How can a binder hold a surface where acidic side chains lie among small hydrophobic patches and exposed backbone? Charged groups are costly to pull out of water unless they find partners, and backbone hydrogen bonds need a close, well-aligned approach. This is the problem posed by a site made largely of strands and loops on the ferredoxin subunit of a non-heme iron oxygenase. The binder is a nanobody. All structures here are generated by a model, and all binding effects are predicted from them rather than measured.

The target sequence is: MAIAEHTIQFLCPTSEVTPDCPKRVELADHPPLAIFNLNGEFHVTDDTCTHGEASLCDGEIVGDVVECPFHQGAFDIRTGEAVGAPCVVNLKTYPVVIENGIVGIRLGQ

The starting nanobody is: QVQLVESGGGLVQTGDSLRLSCAASGRTLSDYIMGWFRQAPGKERELVAAIRSSGRFTYYADFAKGRFTISRDNAKNMLYLRMSSLKPEDTAVYYCAAKRGGRGRFQRGSGLYWGQGTQVTVSS

Here is the predicted structure of the unmutated complex.
Amino acid sequence: MAIAEHTIQFLCPTSEVTPDCPKRVELADHPPLAIFNLNGEFHVTDDTCTHGEASLCDGEIVGDVVECPFHQGAFDIRTGEAVGAPCVVNLKTYPVVIENGIVGIRLGQ
Amino acid sequence: QVQLVESGGGLVQTGDSLRLSCAASGRTLSDYIMGWFRQAPGKERELVAAIRSSGRFTYYADFAKGRFTISRDNAKNMLYLRMSSLKPEDTAVYYCAAKRGGRGRFQRGSGLYWGQGTQVTVSS
Repeated sequence: MAIAEHTIQFLCPTSEVTPDCPKRVELADHPPLAIFNLNGEFHVTDDTCTHGEASLCDGEIVGDVVECPFHQGAFDIRTGEAVGAPCVVNLKTYPVVIENGIVGIRLGQ
Repeated sequence: QVQLVESGGGLVQTGDSLRLSCAASGRTLSDYIMGWFRQAPGKERELVAAIRSSGRFTYYADFAKGRFTISRDNAKNMLYLRMSSLKPEDTAVYYCAAKRGGRGRFQRGSGLYWGQGTQVTVSS
């Protein structure tokens, strides 16, 4: 019995995500995703701030932390941990797979 | 045009405390993110700490957590770094930096304004 099937959802070429320019990706029937390039390591999270409708791709990045543009909440990009505000729910992150210069994520865990 | 001038560096001993100051001029930096970087001989410039104008969000590099405190005084257009429990590994030129807040990354090469640096030397 398979509990979950490994499914890779491909998102965009790695060349489209620079350290200064995270990429927002829209999928059918899924909330928008944010792709971050942290010094050559790619990380994928939900793009919508957990406290509101702000896009994290429009946020300010310092080290490994992105700050929501409107609500001053902040998240660790690698882990999704909410930092800086005690009432902010953690951000969902997705396991990343790089194949042939394309950023993908594993769906279904 | 923004000018940043650091002060407060010097020679101290292991375990000492030191406060760095950065005076900003040319314009009010109330909507800027500000921070400190450091560069030891033969190493790349690295982020130490950063703070937004509101003072609500601060970032510290792992080596700075628990030992360094960043703060700012918007009325005086000043940025501070209080360093405690100093170690020889903290020896470096410390640079004040500023970037208009908003989208993007606070790092070298991202359009930051820079000070000229102040030397901190920690003897054993």

Numbering runs sequentially along each chain, without an antibody scheme. At the start, the binder's CDR1 touches the target's Glu60, and CDR2 covers the region from Glu60 to Ala74. CDR3 pairs with the target's backbone at Gly59 and Ile61 and reaches Asp58, Pro19 and Asp20. Each variant is made from, and compared with, the best design so far, called the reference.

Would I33N be likely to compromise the binder's hold on the target? Yes, the hold is predicted to weaken. In CDR1, Ile33 packs against the target's Glu60, whereas the asparagine variant has no reliable modelled pose. Asparagine is more polar and offers less hydrocarbon surface, which may make it a poorer cover for the glutamate's stem.

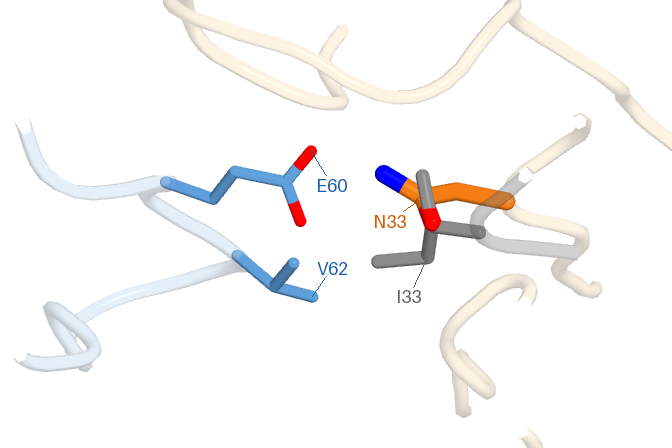
I33N is shown near Glu60 and Val62, with the old side chain gray, the new one orange and the target's residues blue. Each close-up shows one of several predicted models, with close polar atoms joined by dashes; the text counts only contacts that most of the models share.

Does the R103H/S110K variant outperform the reference in predicted binding? No, it underperforms. In CDR3, Arg103 packs against the target's Asp58 and forms a salt bridge with it, while Ser110 hydrogen-bonds to the target's Asp20. The variant cannot be placed with confidence. Histidine, shorter and mostly neutral, would struggle to keep that salt bridge, but this pair alone cannot show which mutation is responsible.

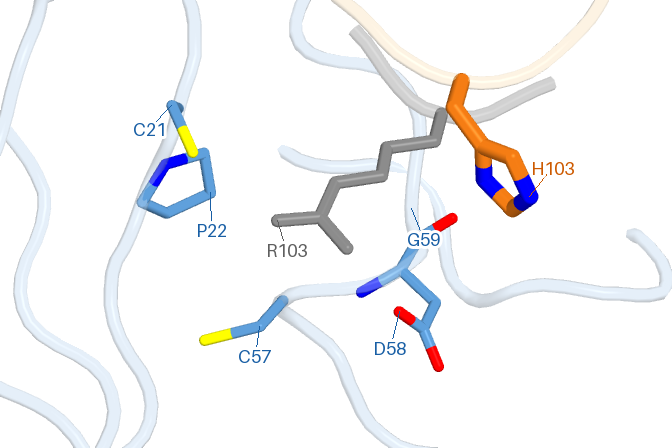
R103H is shown near the target's Cys21, Pro22, Cys57, Asp58 and Gly59.

What does S110K alone do to the modelled interaction? It tightens it, and this variant becomes the reference. The hydrogen bond to the target's Asp20 disappears, and Lys110 makes no lasting contact, so the benefit seems indirect. The binder's Lys99 gains a salt bridge with Glu60, its Leu47 meets Val62, and its Ile33 moves from Glu60 to Val62. Extra positive charge may suit this acidic surface. The result also points to R103H as the liability in the preceding pair.

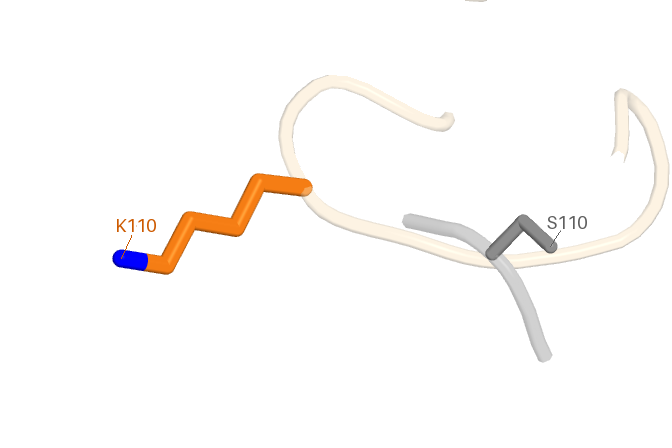
S110K is shown with the old binder laid onto the new pose and no target residue close enough to draw.

Does G104S/R105F render the binder less effective? Yes, it is predicted to be far less effective. In CDR3, Gly104 makes backbone hydrogen bonds with the target's Gly59 and Ile61. Its neighbor Arg105 packs against the target's Pro19 and Ile61, forms a salt bridge with Asp20 and hydrogen-bonds to Asn39. No dependable pose emerges for the variant. Phenylalanine cannot supply those polar side-chain bonds, and serine may crowd the paired backbones.

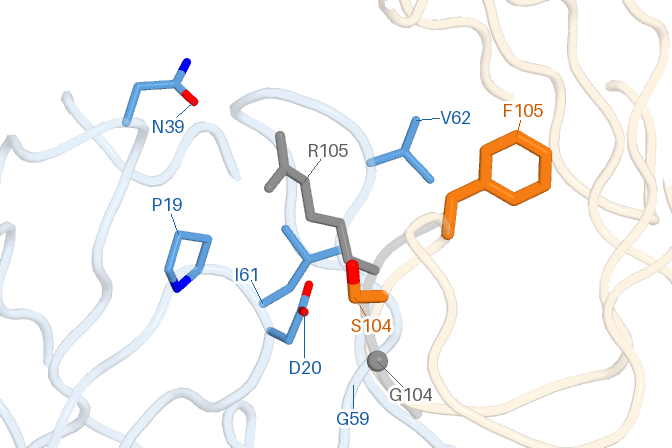
G104S/R105F is shown near the target's Pro19, Asp20, Asn39, Gly59, Ile61 and Val62.

Would F57Y/R103V/R108L tighten or loosen the predicted grip? Loosen it greatly. Phe57 in CDR2 rests on the target's Val62, Val65, Glu67 and Ala74, while in CDR3 Arg103 pairs with Asp58 and Arg108 only grazes Asp20. The variant's placement is uncertain. Removing two positive charges beside an acidic surface is a plausible cause, though the tyrosine may contribute.

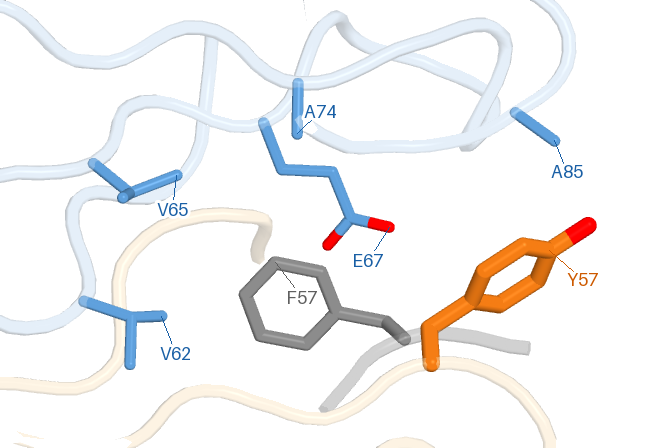
F57Y is shown near the target's Val62, Val65, Glu67, Ala74 and Ala85, with the variant laid onto the earlier pose.

Is the G102K/R108N variant expected to be a stronger binder? No, a much weaker one. Both CDR3 positions are marginal in the reference, with Gly102 brushing the target's Glu60 and Arg108 its Asp20, so the contacts explain little. The model finds no convincing pose for the variant. Glycine may allow a loop shape that lysine resists, even with an acid nearby.

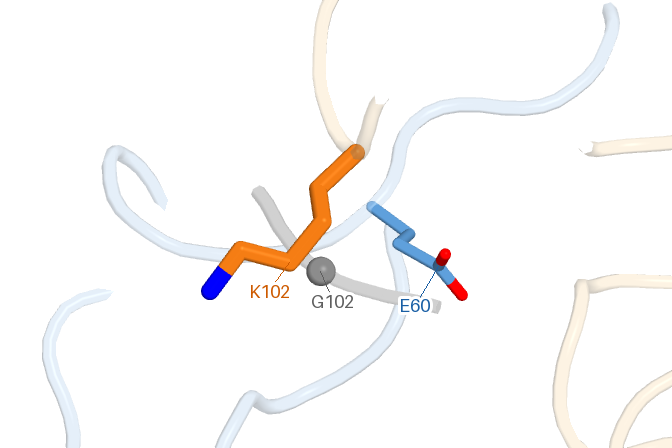
G102K is shown beside the target's Glu60.

Would F57H/G104L be likely to compromise the hold? Yes, severely, according to the prediction. The binder's Phe57 covers the target's patch around Val65 and Ala74, and its Gly104 bonds to the backbone of Gly59 and Ile61. Neither contact can be confirmed in the variant, whose pose is unresolved. Histidine offers a smaller, more polar ring, while leucine adds bulk where the chains approach closely, and either could do harm.

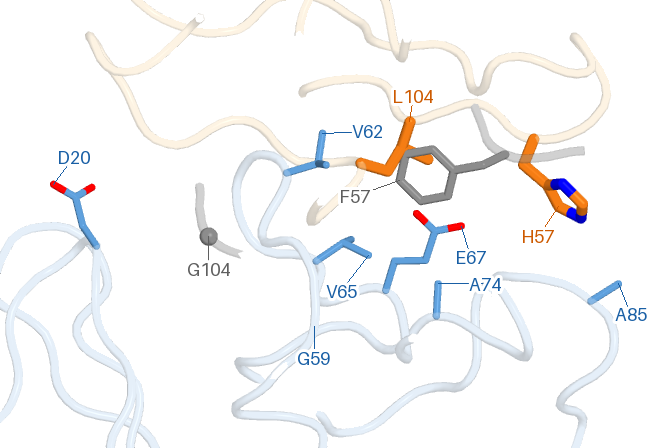
F57H/G104L is shown near the target's Asp20, Gly59, Val62, Val65, Glu67 and Ala74, with the variant laid onto the earlier pose.

Does G102V/F106Y outperform the reference in the model? No, it falls far short. In CDR3, Gly102 sits at the edge of the target's Glu60, and Phe106 pairs its backbone with Ile61 while packing against Val62. The variant yields no trustworthy pose. A branched valine could restrict the loop, or the added hydroxyl could fit poorly, and the two effects cannot be separated.

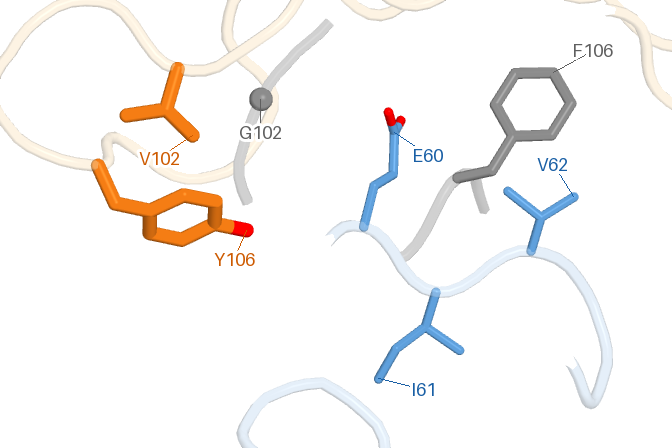
G102V/F106Y is shown near the target's Glu60, Ile61 and Val62, with the variant laid onto the earlier pose.

What does F57Y by itself do to the predicted interaction? It loosens it. Tyr57 hydrogen-bonds to the target's backbone at Gln72 and Ala85 and packs against Gln72, Ala74 and Gly84, but gives up the phenylalanine's contacts with Val62, Val65 and Glu67. The binder's Leu47 and Tyr59 also lose Val62 and Val65, respectively. Although CDR3 gains hydrogen bonds too, the new polar contacts apparently do not repay the lost hydrophobic packing in this setting.

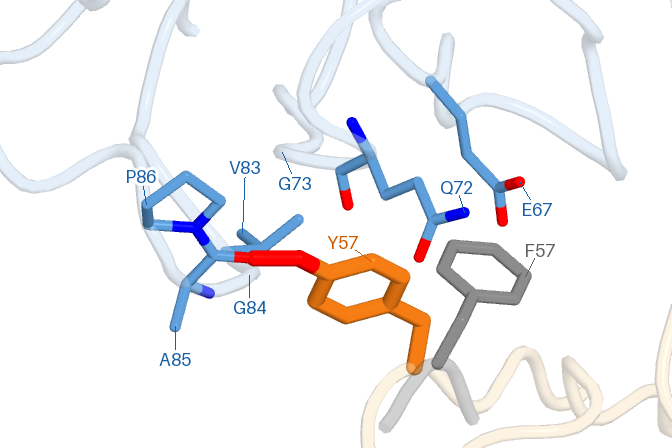
F57Y is shown near the target's Glu67, Gln72, Val83, Gly84 and Ala85.

Does R52S/R100E render the binder less effective? No, it is predicted to be more effective, and it becomes the reference. Arg52 in CDR2 has salt bridges with the target's Glu60 and Glu67, which Ser52 hardly reaches. Position 100 in CDR3 has no persistent contact before or after. The pose shifts: the binder's Ser53 now hydrogen-bonds to Glu60 and its Ile33 returns there, while several contacts with Val62 disappear. Removing a bulky arginine may let CDR2 settle differently, but neither mutation is tested alone.

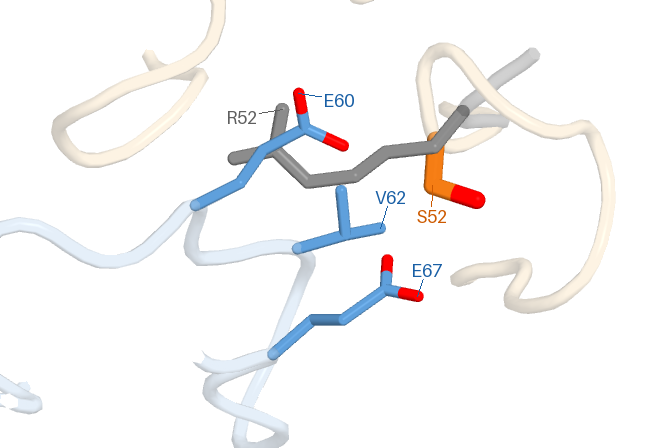
R52S is shown near the target's Glu60, Val62 and Glu67, with the old binder laid onto the new pose.

Would R105L tighten or loosen the modelled grip? Loosen it. In the shifted pose, the binder's Arg105 packs against the target's Asp20, Leu38 and Ile61, hydrogen-bonds to Asn39 and the Gly63 backbone, and forms a salt bridge with Asp64. Leucine packs against Pro19 and Ile61, and its backbone bonds to Pro19 instead of Asp20. This spot seems to want arginine's charged tip as well as its hydrocarbon stem.

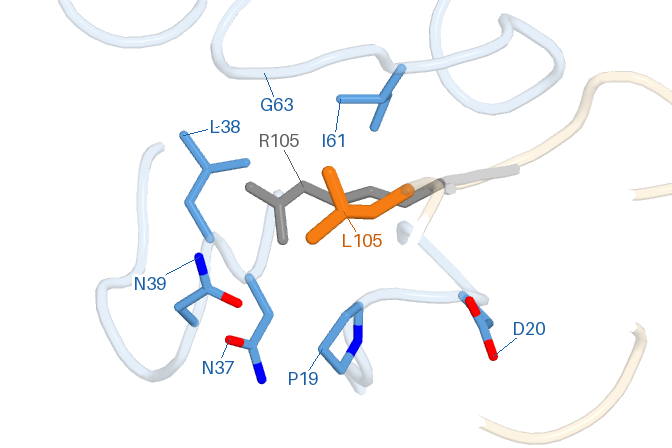
R105L is shown near the target's Pro19, Asp20, Leu38, Asn39, Ile61 and Gly63.

Is the I33K/S54R/F57Y variant expected to be a stronger binder? Yes, and it becomes the reference. Lys33 in CDR1 packs against the target's Glu60, as isoleucine does. In CDR2, Ser54 scarcely reaches the target, whereas Arg54 packs against Gln72 and forms a salt bridge with Glu67, which the binder's Arg56 gives up. Tyr57 keeps the ring's contacts with Val65, Glu67 and Ala74 and adds a hydrogen bond to the Gln72 backbone. Its earlier loss of packing is largely avoided, suggesting that its value depends on its surroundings, though no single mutation can take the credit.

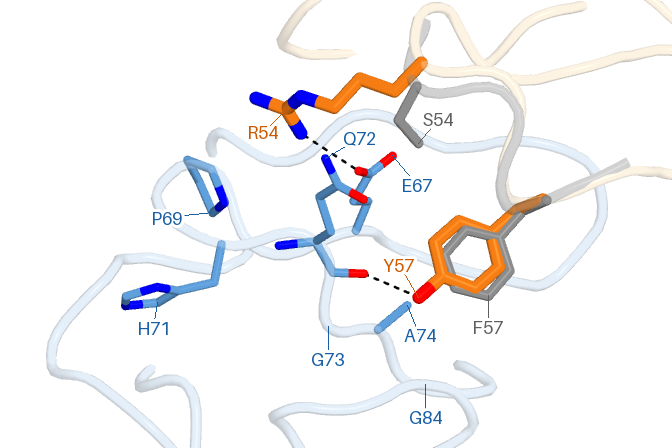
S54R/F57Y is shown near the target's Glu67, His71, Gln72, Ala74 and Gly84.

Would S53D be likely to compromise the hold? Yes, a large loss is predicted. Ser53 in CDR2 hydrogen-bonds to the target's Glu60 through both its backbone and its side chain, while the aspartate variant has no credible pose. Replacing a hydroxyl donor with a negative charge probably turns that attraction into repulsion.

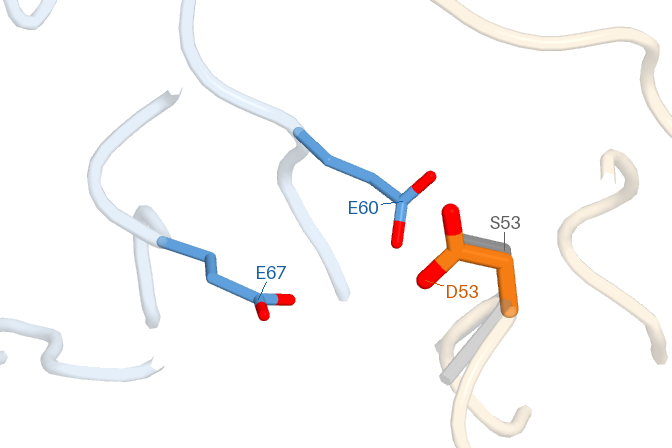
S53D is shown near the target's Glu60 and Glu67, with the variant laid onto the earlier pose.

Does R56M/G104A outperform the reference in predicted binding? No, it does far worse. Arg56 in CDR2 hydrogen-bonds to the target's backbone at Gln72 and Ala85 and packs against Gly84, but methionine merely skims Gln72. In CDR3, Ala104 loses the glycine's backbone bonds to Gly59 and Ile61, and the neighboring arginines lose contacts too. Even a methyl group may be too much here, although the lost Arg56 bonds could also account for the drop.

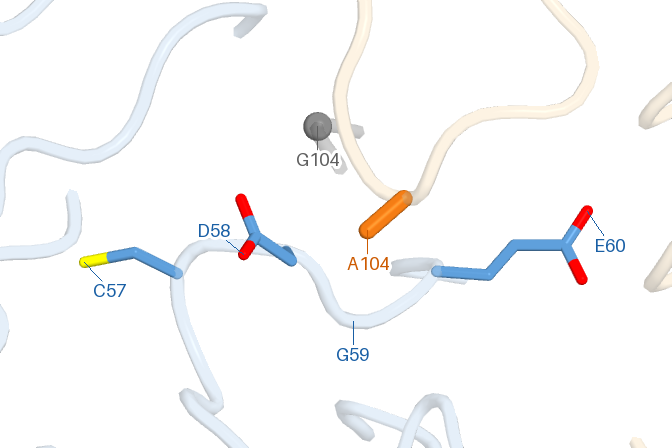
G104A is shown near the target's Cys57, Asp58, Gly59 and Glu60, with the old binder laid onto the new pose.

What does Y57R/G104I do to the modelled interaction? It loosens it sharply. The binder gives up both the ring that covers the target's Val65 and Ala74 and the glycine that pairs with Gly59 and Ile61. With no well-defined pose for the variant, poor packing by arginine and crowding by isoleucine are both possible explanations.

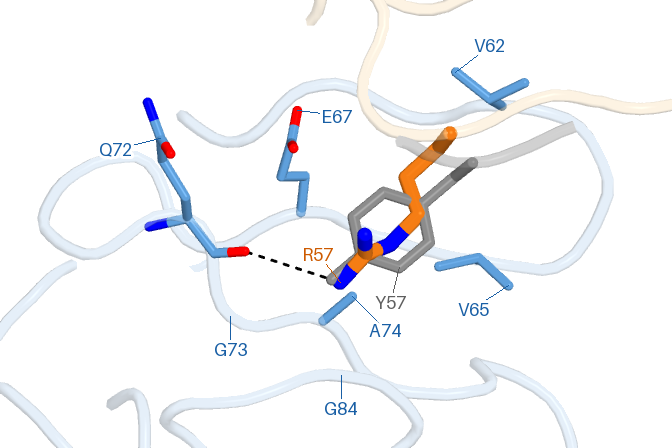
Y57R is shown near the target's Val62, Val65, Glu67, Gln72, Ala74 and Gly84.

Does Y57R alone render the binder less effective? Yes, far less effective in the prediction. Arg57 makes only glancing contacts where tyrosine packs against the target's Val65, Glu67 and Ala74. The binder's Arg54 also loses its salt bridge with Glu67, and its Arg56 loses the bond to Gln72. The ring appears to seat CDR2 as a whole, which a flexible positive side chain fails to do despite the nearby glutamate.

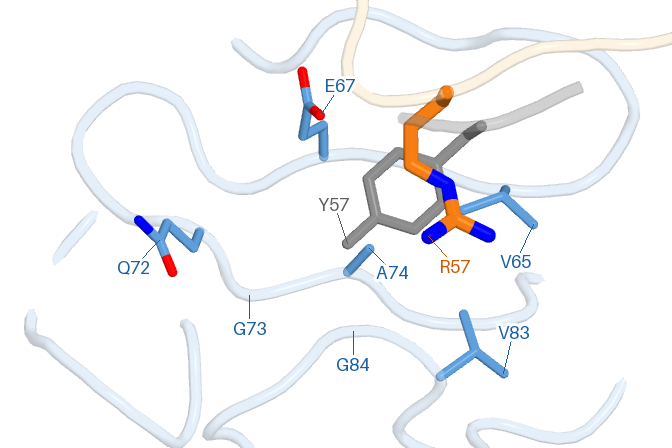
Y57R is shown near the target's Val65, Glu67, Gln72, Ala74, Val83 and Gly84.

Would G102S/F106Y tighten or loosen the predicted grip? Loosen it considerably. The binder's Gly102 bonds through its backbone to the target's Glu60, whereas Ser102 bonds to the Gly59 backbone. Tyr106 loses the phenylalanine's backbone pairing with Ile61, and the binder's Arg103 loses Cys21 and Pro22. CDR3 seems to slip out of alignment, though either mutation could be the cause.

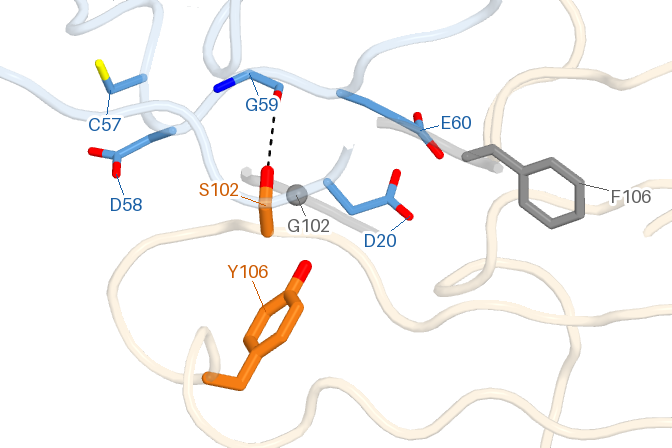
G102S/F106Y is shown near the target's Asp20, Cys57, Asp58, Gly59 and Glu60, with the old binder laid onto the new pose.

Which design comes out best overall? The one carrying I33K/R52S/S54R/F57Y/R100E/S110K, which has a confidently modelled interface and is predicted to bind far better than the starting nanobody.

Its sequence is: QVQLVESGGGLVQTGDSLRLSCAASGRTLSDYKMGWFRQAPGKERELVAAISSRGRYTYYADFAKGRFTISRDNAKNMLYLRMSSLKPEDTAVYYCAAKEGGRGRFQRGKGLYWGQGTQVTVSS

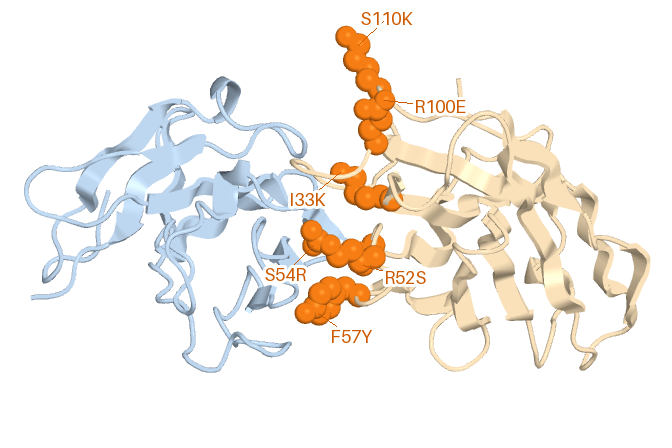
The final complex is shown with the target pale blue, the binder pale orange and the side chains that differ from the start as orange spheres.

What, then, does this target want from a binder? The predictions favor a CDR3 that lies close along the target's backbone from Gly59 to Ile61, with Gly102, Gly104 and Phe106 retained. Every variant that changes these positions fares far worse, though each carries another mutation as well. Arginines suit the binder's positions 103 and 105, where their stems pack and their tips reach the target's Asp58, Asp64 and Asn39.

In CDR2, the predictions favor an aromatic ring at 57 over the target's Val65 and Ala74, with tyrosine succeeding in the later setting that includes Arg54 and Lys33. The binder's Arg54 pairs with Glu67, its Arg56 bonds to exposed backbone, and its Tyr59 covers Val62. The target's Glu60 is best met by a small hydrogen-bond donor at 53 and a side chain with ample hydrocarbon at 33, such as isoleucine or lysine.

The changes to avoid are an acid at 53, asparagine at 33, arginine at 57, loss of the arginines at 103 and 105, and probably any side chain on those CDR3 glycines. Positive charge is not a universal gain, since the best design does without Arg52 and Arg100. The predictions favor it where it leaves the ring packing and backbone pairing intact.